Interface mutations in a minibinder against a Microvirga DUF465 protein

The target is a DUF465 domain-containing protein from Microvirga, possibly a single domain of it. Its site is mostly helical, with hydrophobic side chains bordered by polar and charged ones.

Target sequence: MSVFEIDTSRTALEETHSQAPALKIIYQSLLTTLTNLDFAYEREREQLNSSSMKPKERTRALGLLRENHRERRAPYLRQLAILQERLHR

The starting binder, a 93-residue helical miniprotein: SPTLKEIMKIEEETQELAKSPASEEEIEVAEILIEQLKSLKKMLKRELKRAKAEGSEESKKEVEELEDMITKIDTLLVMLRDILKEKKREMRQ

Folding the sequences together gives this model.
């Protein structure tokens, strides 16, 4: 029994565990959701910019929109970072 | 709403998780979904407090929608916690 055979067996087992299809699926799901959040934010920002809202009210609404967007992204960014580490990327 | 779409996507993922065999990966997925729902609920509760303080007729509709989303999140959290307990039990056998 050689080290190569043992390493091949360990590598195959590790690849099976690292293939983690459930974790890869959720990773792609989180990335897709984050991308959609960013697109929605840009659309909402454009709607506010083109609205008939008074300038002071529009500036406030844009600030709230930006801060809410930052807060909505944060858990996705955190989870994606954890998953990248877990998936050995 | 984009937030409702997020909740519905998590609901679909929860239903798929309930059907899958137990594994360490499925436990990790359940924990990820739980944390996502807790973060969404925290944000929605803050929005709910703001909408209630506003008190307008427009805000009454917003309050109802936010409360419905929080209720759906709480239901999913109960489901996920039960799924997590069952998968952990299966892994010990």
């Amino acid at each position: 029994m050689s080290v190569f055979e043992i390493d091949t067996s360990r590598t195959a087992l590790e690849e099976t565990h690292s293939q983690a299809p459930a974790l890869k699926i959720i990773y792609q799901s989180l990335l897709t959701t984050l991308t959609n959040l960013d697109f929605a934010y840009e659309r909402e920002r454009e709607q506010l910019n083109s609205s008939s809202m008074k300038p002071k009210e529009r500036t406030r609404a844009l600030g709230l929109l930006r801060e809410n967007h930052r807060e909505r992204r944060a858990p996705y960014l955190r989870q994606l970072a954890i998953l990248q580490e877990r998936l050995h990327r | 709403s984009p937030t409702l779409k997020e909740i519905m996507k998590i609901e679909e993922e929860t239903q798929e998780l309930a059907k899958s065999p137990a594994s360490e990966e499925e436990i990790e997925v359940a924990e990820i979904l739980i944390e996502q729902l807790k973060s969404l609920k925290k944000m929605l509760k803050r929005e709910l407090k703001r909408a209630k303080a506003e008190g307008s007729e427009e805000s009454k509709k917003e309050v109802e929608e936010l409360e419905d989303m929080i209720t759906k999140i709480d239901t999913l959290l109960v489901m996920l916690r039960d799924i997590l307990k069952e998968k952990k039990r299966e892994m010990r056998q």

The binder's first helix faces target S29, T33, R72 and Y76. Its second runs from target A22 and L23, across I26, L30 and L83, to P75 and E71. All structures and outcomes here come from computer prediction, with no laboratory measurement behind them. Each mutant is made from, and compared with, the best design so far, called the baseline.

The first mutant pairs E13A with S39L, and predicted binding is reduced. In the baseline, binder E13 hydrogen bonds to target S29, and binder S39 rests against target P75. Alanine cannot make that bond, and leucine adds bulk beside the proline. The mutant cannot be placed reliably on the target, and either mutation could be responsible.

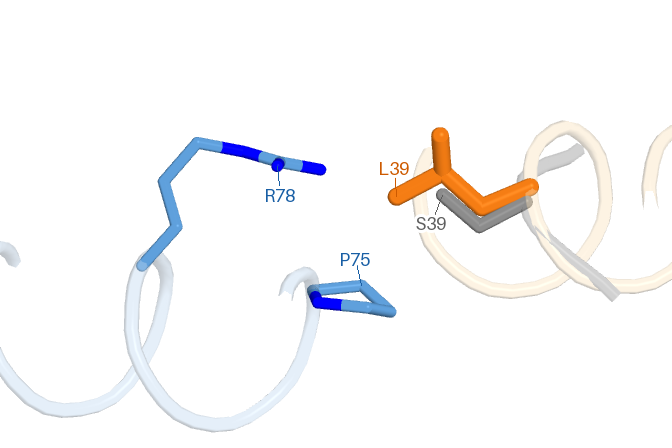
Binder S39L laid onto the baseline pose near target P75 and R78, with the old side chain gray, the new one orange and target residues blue. The close-ups each come from a single predicted structure, whose polar contacts are dashed; some don't hold up in repeat predictions, and the text doesn't count them.

E28F leaves predicted binding essentially unchanged, so the baseline stays. Binder E28 touches target L23 and forms a salt bridge with R86. Phenylalanine gives up the charge pair but lies against target L23, I82, L83 and R86, so the added hydrophobic contact may roughly repay the loss.

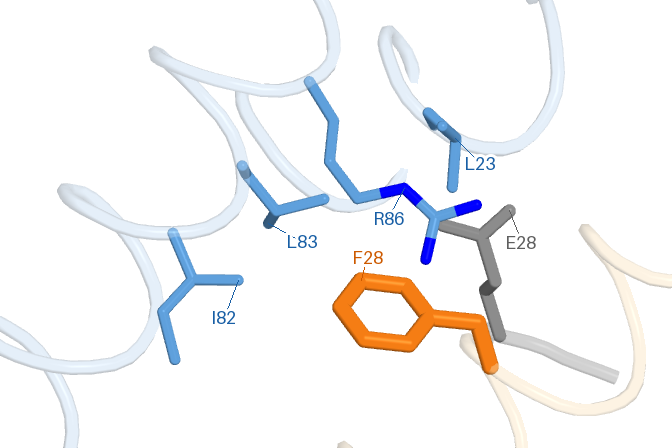
Binder E28F with target L23, I82, L83 and R86.

With E6Q and E28L together, predicted binding is reduced. Binder E6, on the first helix, sits against target T33 and Y76, hydrogen bonds to Y76 and pairs with R72. The mutations remove the charges facing target R72 and R86, a plausible cost, though no dependable complex emerges and the two effects cannot be separated.

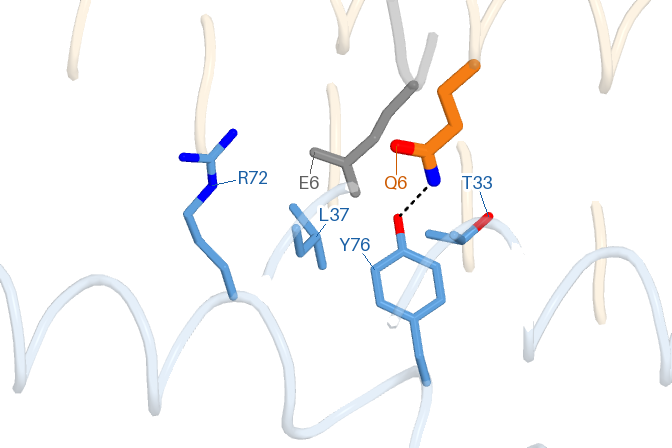
Binder E6Q with target T33, L37, R72 and Y76.

I32L greatly reduces predicted binding. Binder I32, on the second helix, nestles among target I26, L30, Q79 and L83. Leucine has the same size and similar hydrophobicity but branches farther from the backbone. Its contacts are uncertain, but the result suggests that this patch is sensitive to shape.

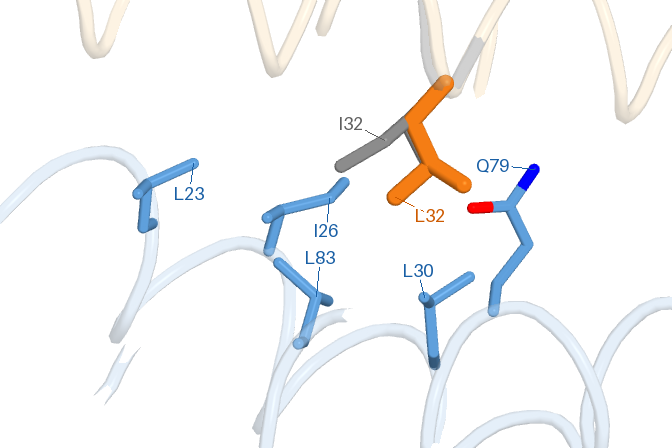
Binder I32L laid onto the baseline pose, with target L23, I26, L30, Q79 and L83.

Combining K9P and E25D leaves predicted binding much reduced. Binder K9 originally touches target S29, and binder E25 lies against target A20, A22 and L23. Proline lacks the backbone hydrogen a helix needs and may disrupt the first helix, while aspartate shortens the reach of position 25. This mutant has no reliable structure and does not isolate either mutation.

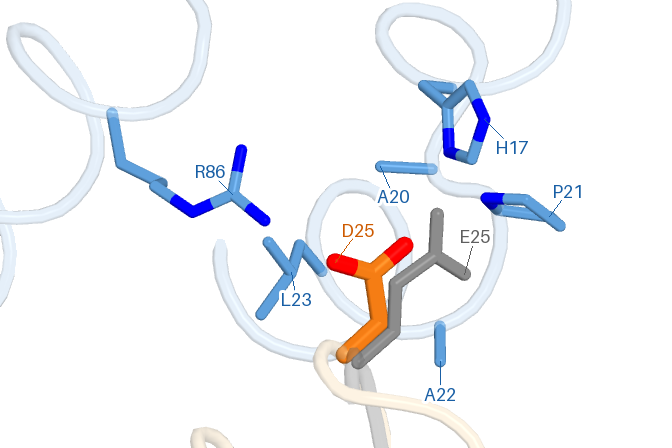
Binder E25D laid onto the baseline pose near target A20, A22, L23 and R86.

Predicted binding is reduced for E6L. Leucine could in principle still touch target T33 and Y76, but it cannot replace glutamate's salt bridge to R72 or hydrogen bond to Y76. Losing those is a likely explanation, although the new arrangement is unresolved.

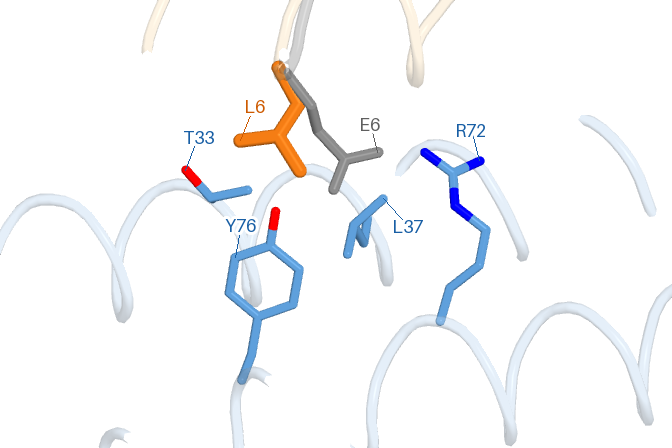
Binder E6L laid onto the baseline pose, with target T33, L37, R72 and Y76.

E6R reverses the charge at that position, and predicted binding is greatly reduced. A long, positive side chain replaces the partner of target R72. Repulsion and crowding are both reasonable guesses, with no trustworthy complex to check them against.

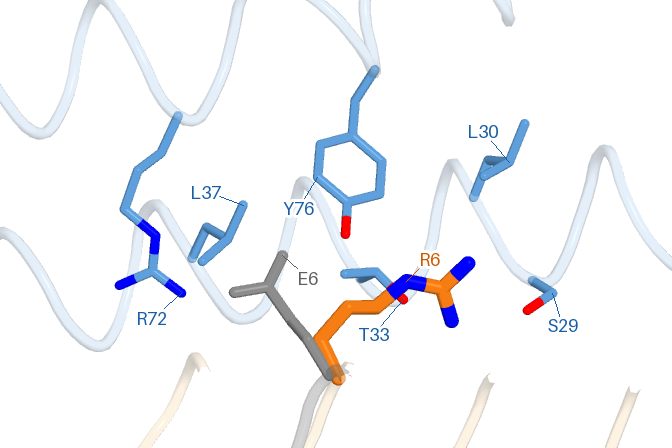
Binder E6R laid onto the baseline pose near target T33, R72 and Y76.

V29F sharply reduces predicted binding. Binder V29 sits against target A22, where the helices may be too close to admit an aromatic ring. That is an inference from the baseline, since the mutant's placement is uncertain.

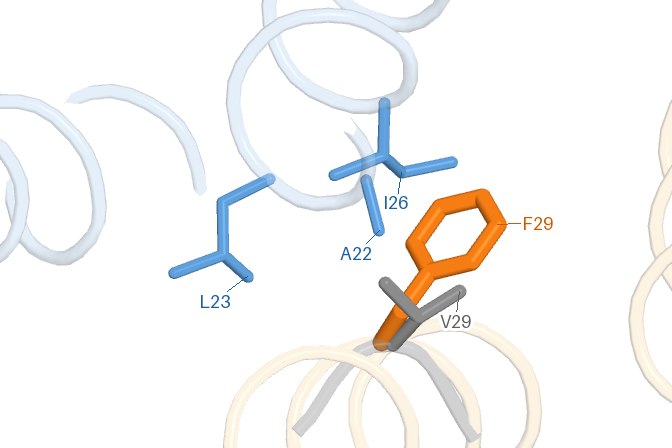
Binder V29F laid onto the baseline pose, with target A22, L23 and I26.

For E25L with S39W, predicted binding is greatly reduced. The first mutation removes an acid beside target A20, A22 and L23, and the second puts the largest side chain where serine met target P75. No clear binding mode is predicted, and either or both could be at fault.

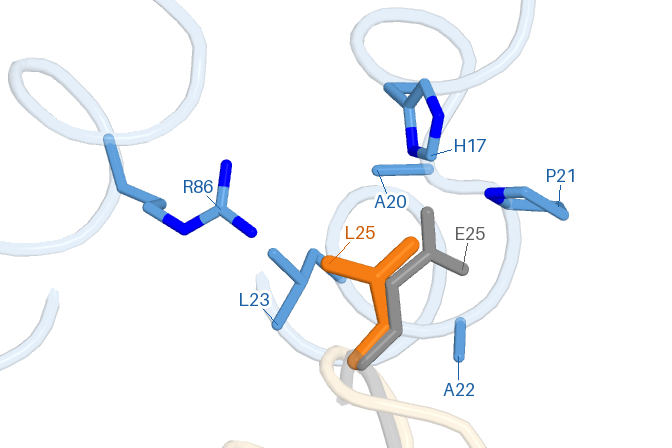
Binder E25L laid onto the baseline pose near target A20, A22, L23 and R86.

R46H brings a large reduction in predicted binding. Binder R46, toward the end of the second helix's contact stretch, forms a salt bridge with target E71. Histidine is shorter and mostly neutral, so it probably cannot maintain that link, though its own contacts are unknown.

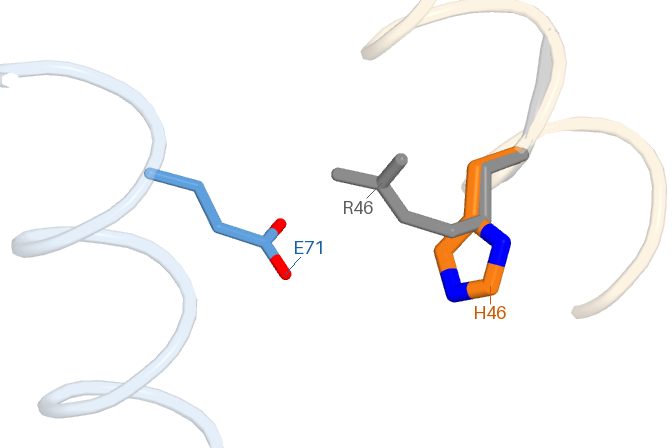
Binder R46H laid onto the baseline pose beside target E71.

With E25V alone, predicted binding is greatly reduced. Binder E25 meets target A20, A22 and L23, where a loop leads into a helix. Acids often suit the exposed backbone amides at the start of a helix, and valine cannot engage them. The mutant gives no firm structure to confirm this reading.

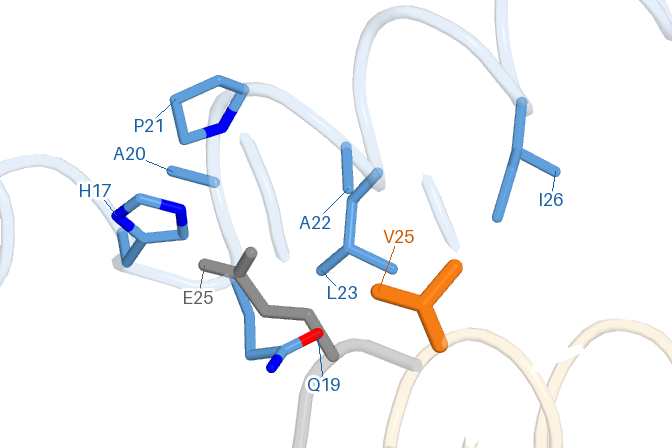
Binder E25V near target A20, P21, A22 and L23.

E6D keeps the charge on a shorter side chain, and predicted binding is much reduced. The new contacts are unclear, but aspartate may fall short of target T33, R72 and Y76. Taken with the other substitutions here, this suggests that both the length and the charge of glutamate matter.

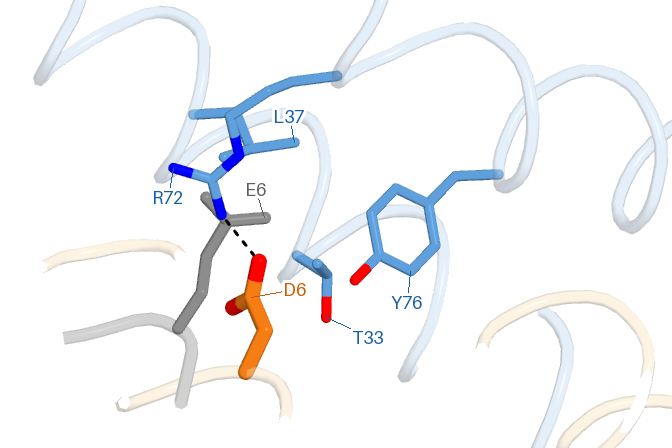
Binder E6D with target T33, L37, R72 and Y76.

With S39H and M79K together, predicted binding is greatly improved, and this mutant becomes the baseline. Binder H39 retains serine's contact with target P75 and adds a hydrogen bond to the backbone of target E71. Binder position 79, on the third helix, has no consistent target contact before or after. Histidine offers a polar ring, unlike the leucine tried earlier, and is smaller than tryptophan. That makes it an appealing explanation, but an indirect contribution from M79K cannot be excluded.

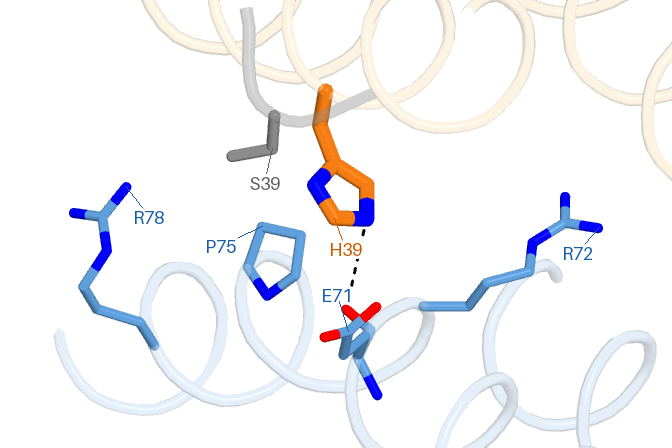
Binder S39H with target E71, R72, P75 and R78.

E25D, now on its own, improves predicted binding and is carried forward. In the baseline, binder E25 touches target A20 and L23 and hydrogen bonds to the backbone of A22. Of these, aspartate keeps only L23, while binder H39 gains contact with target E71. These changes do not readily explain the gain. The earlier loss with K9P and E25D may have come from the proline, although the background also differs.

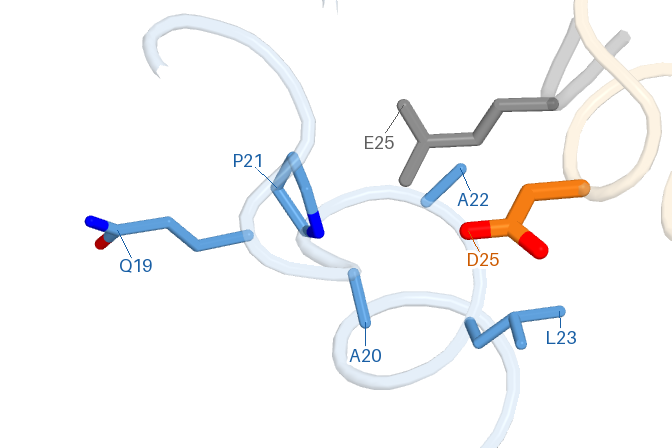
Binder E25D with target Q19, A20, P21, A22 and L23.

E6Q combined with D25P greatly reduces predicted binding. Glutamine gives up the salt bridge to target R72, while proline removes the acid beside target L23 and constrains the backbone of the binder's second helix. The complex is too uncertain to show which matters more.

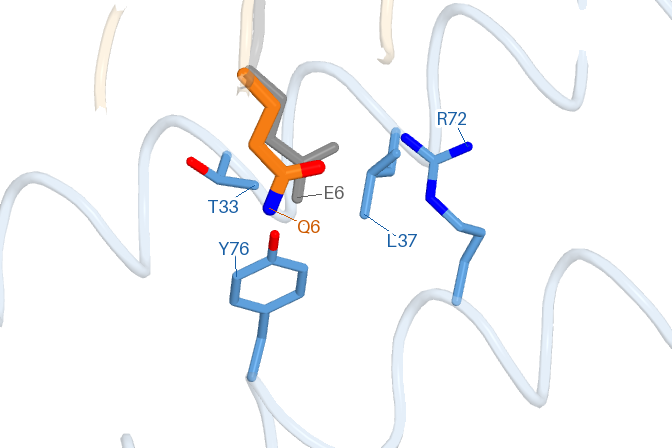
Binder E6Q laid onto the baseline pose, with target T33, L37, R72 and Y76.

For E13K with E28D, predicted binding is greatly reduced. Binder K13 still hydrogen bonds to target S29 and adds contact with I26. Binder D28 still pairs with target R86 but no longer touches L23. Meanwhile binder K9 loses its hydrogen bonds to target S29 and T33, perhaps because a second lysine one turn away displaces it. Neither mutation is isolated, but the pair shows how mutated residues can keep their own polar contacts while a neighbor loses its hold.

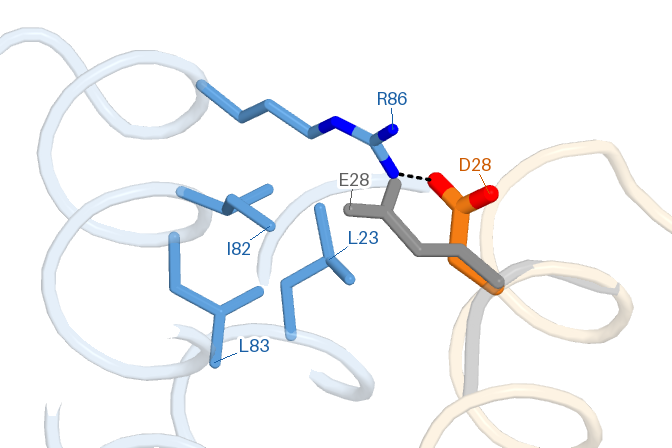
Binder E28D with target L23, I82, L83 and R86.

T3E improves predicted binding and joins the baseline. Near the start of the binder's first helix, threonine's hydrogen bond to target R72 becomes a salt bridge, the likely source of the gain. Other contacts rearrange too. Binder E6 gives up its R72 salt bridge and Y76 hydrogen bond and bonds to target T33. Binder H39 moves its hydrogen bond from the backbone of target E71 to that of R72, and binder K5 comes against target N36.

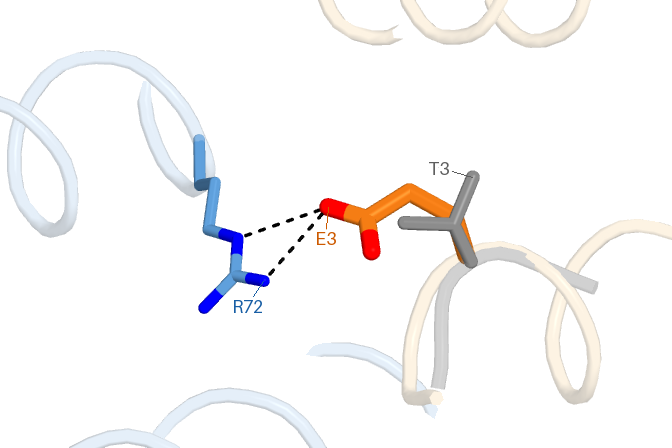
Binder T3E with target R72.

Predicted binding is reduced with I32Y. Binder I32 contacts target I26, Q79 and L83, whereas tyrosine lies against I26, S29 and L30 and hydrogen bonds to S29. The binder shifts, its D25 and E28 both leave target L23, and D25 loses a salt bridge with target R86. The larger ring seems to be accommodated at the expense of the surrounding fit.

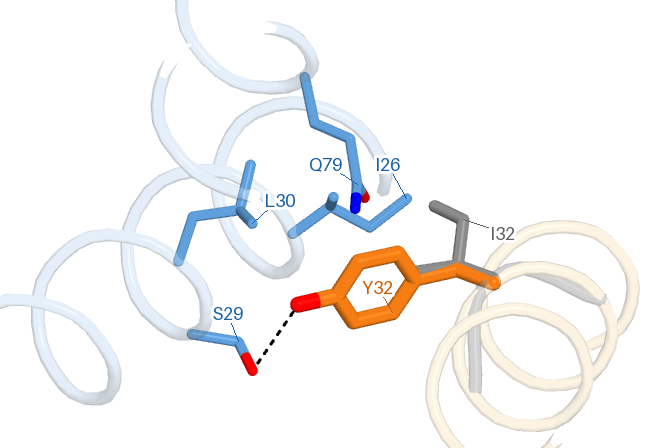
Binder I32Y, with the old binder laid onto the new pose, near target I26, S29, L30 and Q79.

The best design carries T3E, E25D, S39H and M79K. Its predicted binding is greatly improved over the start, and its interface is modelled with confidence.

Final sequence: SPELKEIMKIEEETQELAKSPASEDEIEVAEILIEQLKHLKKMLKRELKRAKAEGSEESKKEVEELEDMITKIDTLLVKLRDILKEKKREMRQ

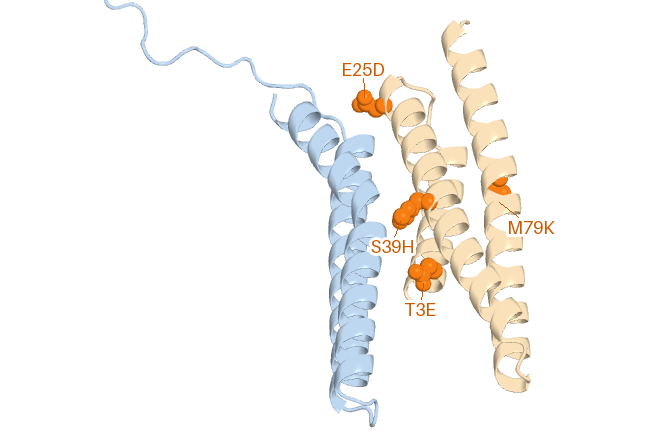
The final complex, with the target pale blue, the binder pale orange and the side chains from T3E, E25D, S39H and M79K as orange spheres.

The predictions favor a compact hydrophobic center, with binder I32 against target I26, Q79 and L83 and binder V29 against target A22 and I26. Around it they favor complementary charges: binder E3 for target R72, binder D25 and E28 for target R86, and binder R46 for target E71. Position 28 also tolerates phenylalanine in the starting background. On the first helix, the preferred design keeps a full-length glutamate at position 6 against target T33 and Y76, with binder K9 and E13 hydrogen bonding to target S29. Histidine at binder position 39, introduced only alongside M79K, appears to suit target P75 and the nearby backbone.

The predictions argue against aromatic bulk at binder positions 29 and 32, and even against leucine at 32. They also disfavor shortening, neutralizing or reversing E6, valine at 25 and histidine at 46. Prolines in the contact helices and a lysine at 13 look risky as well, though that evidence comes only from double mutants.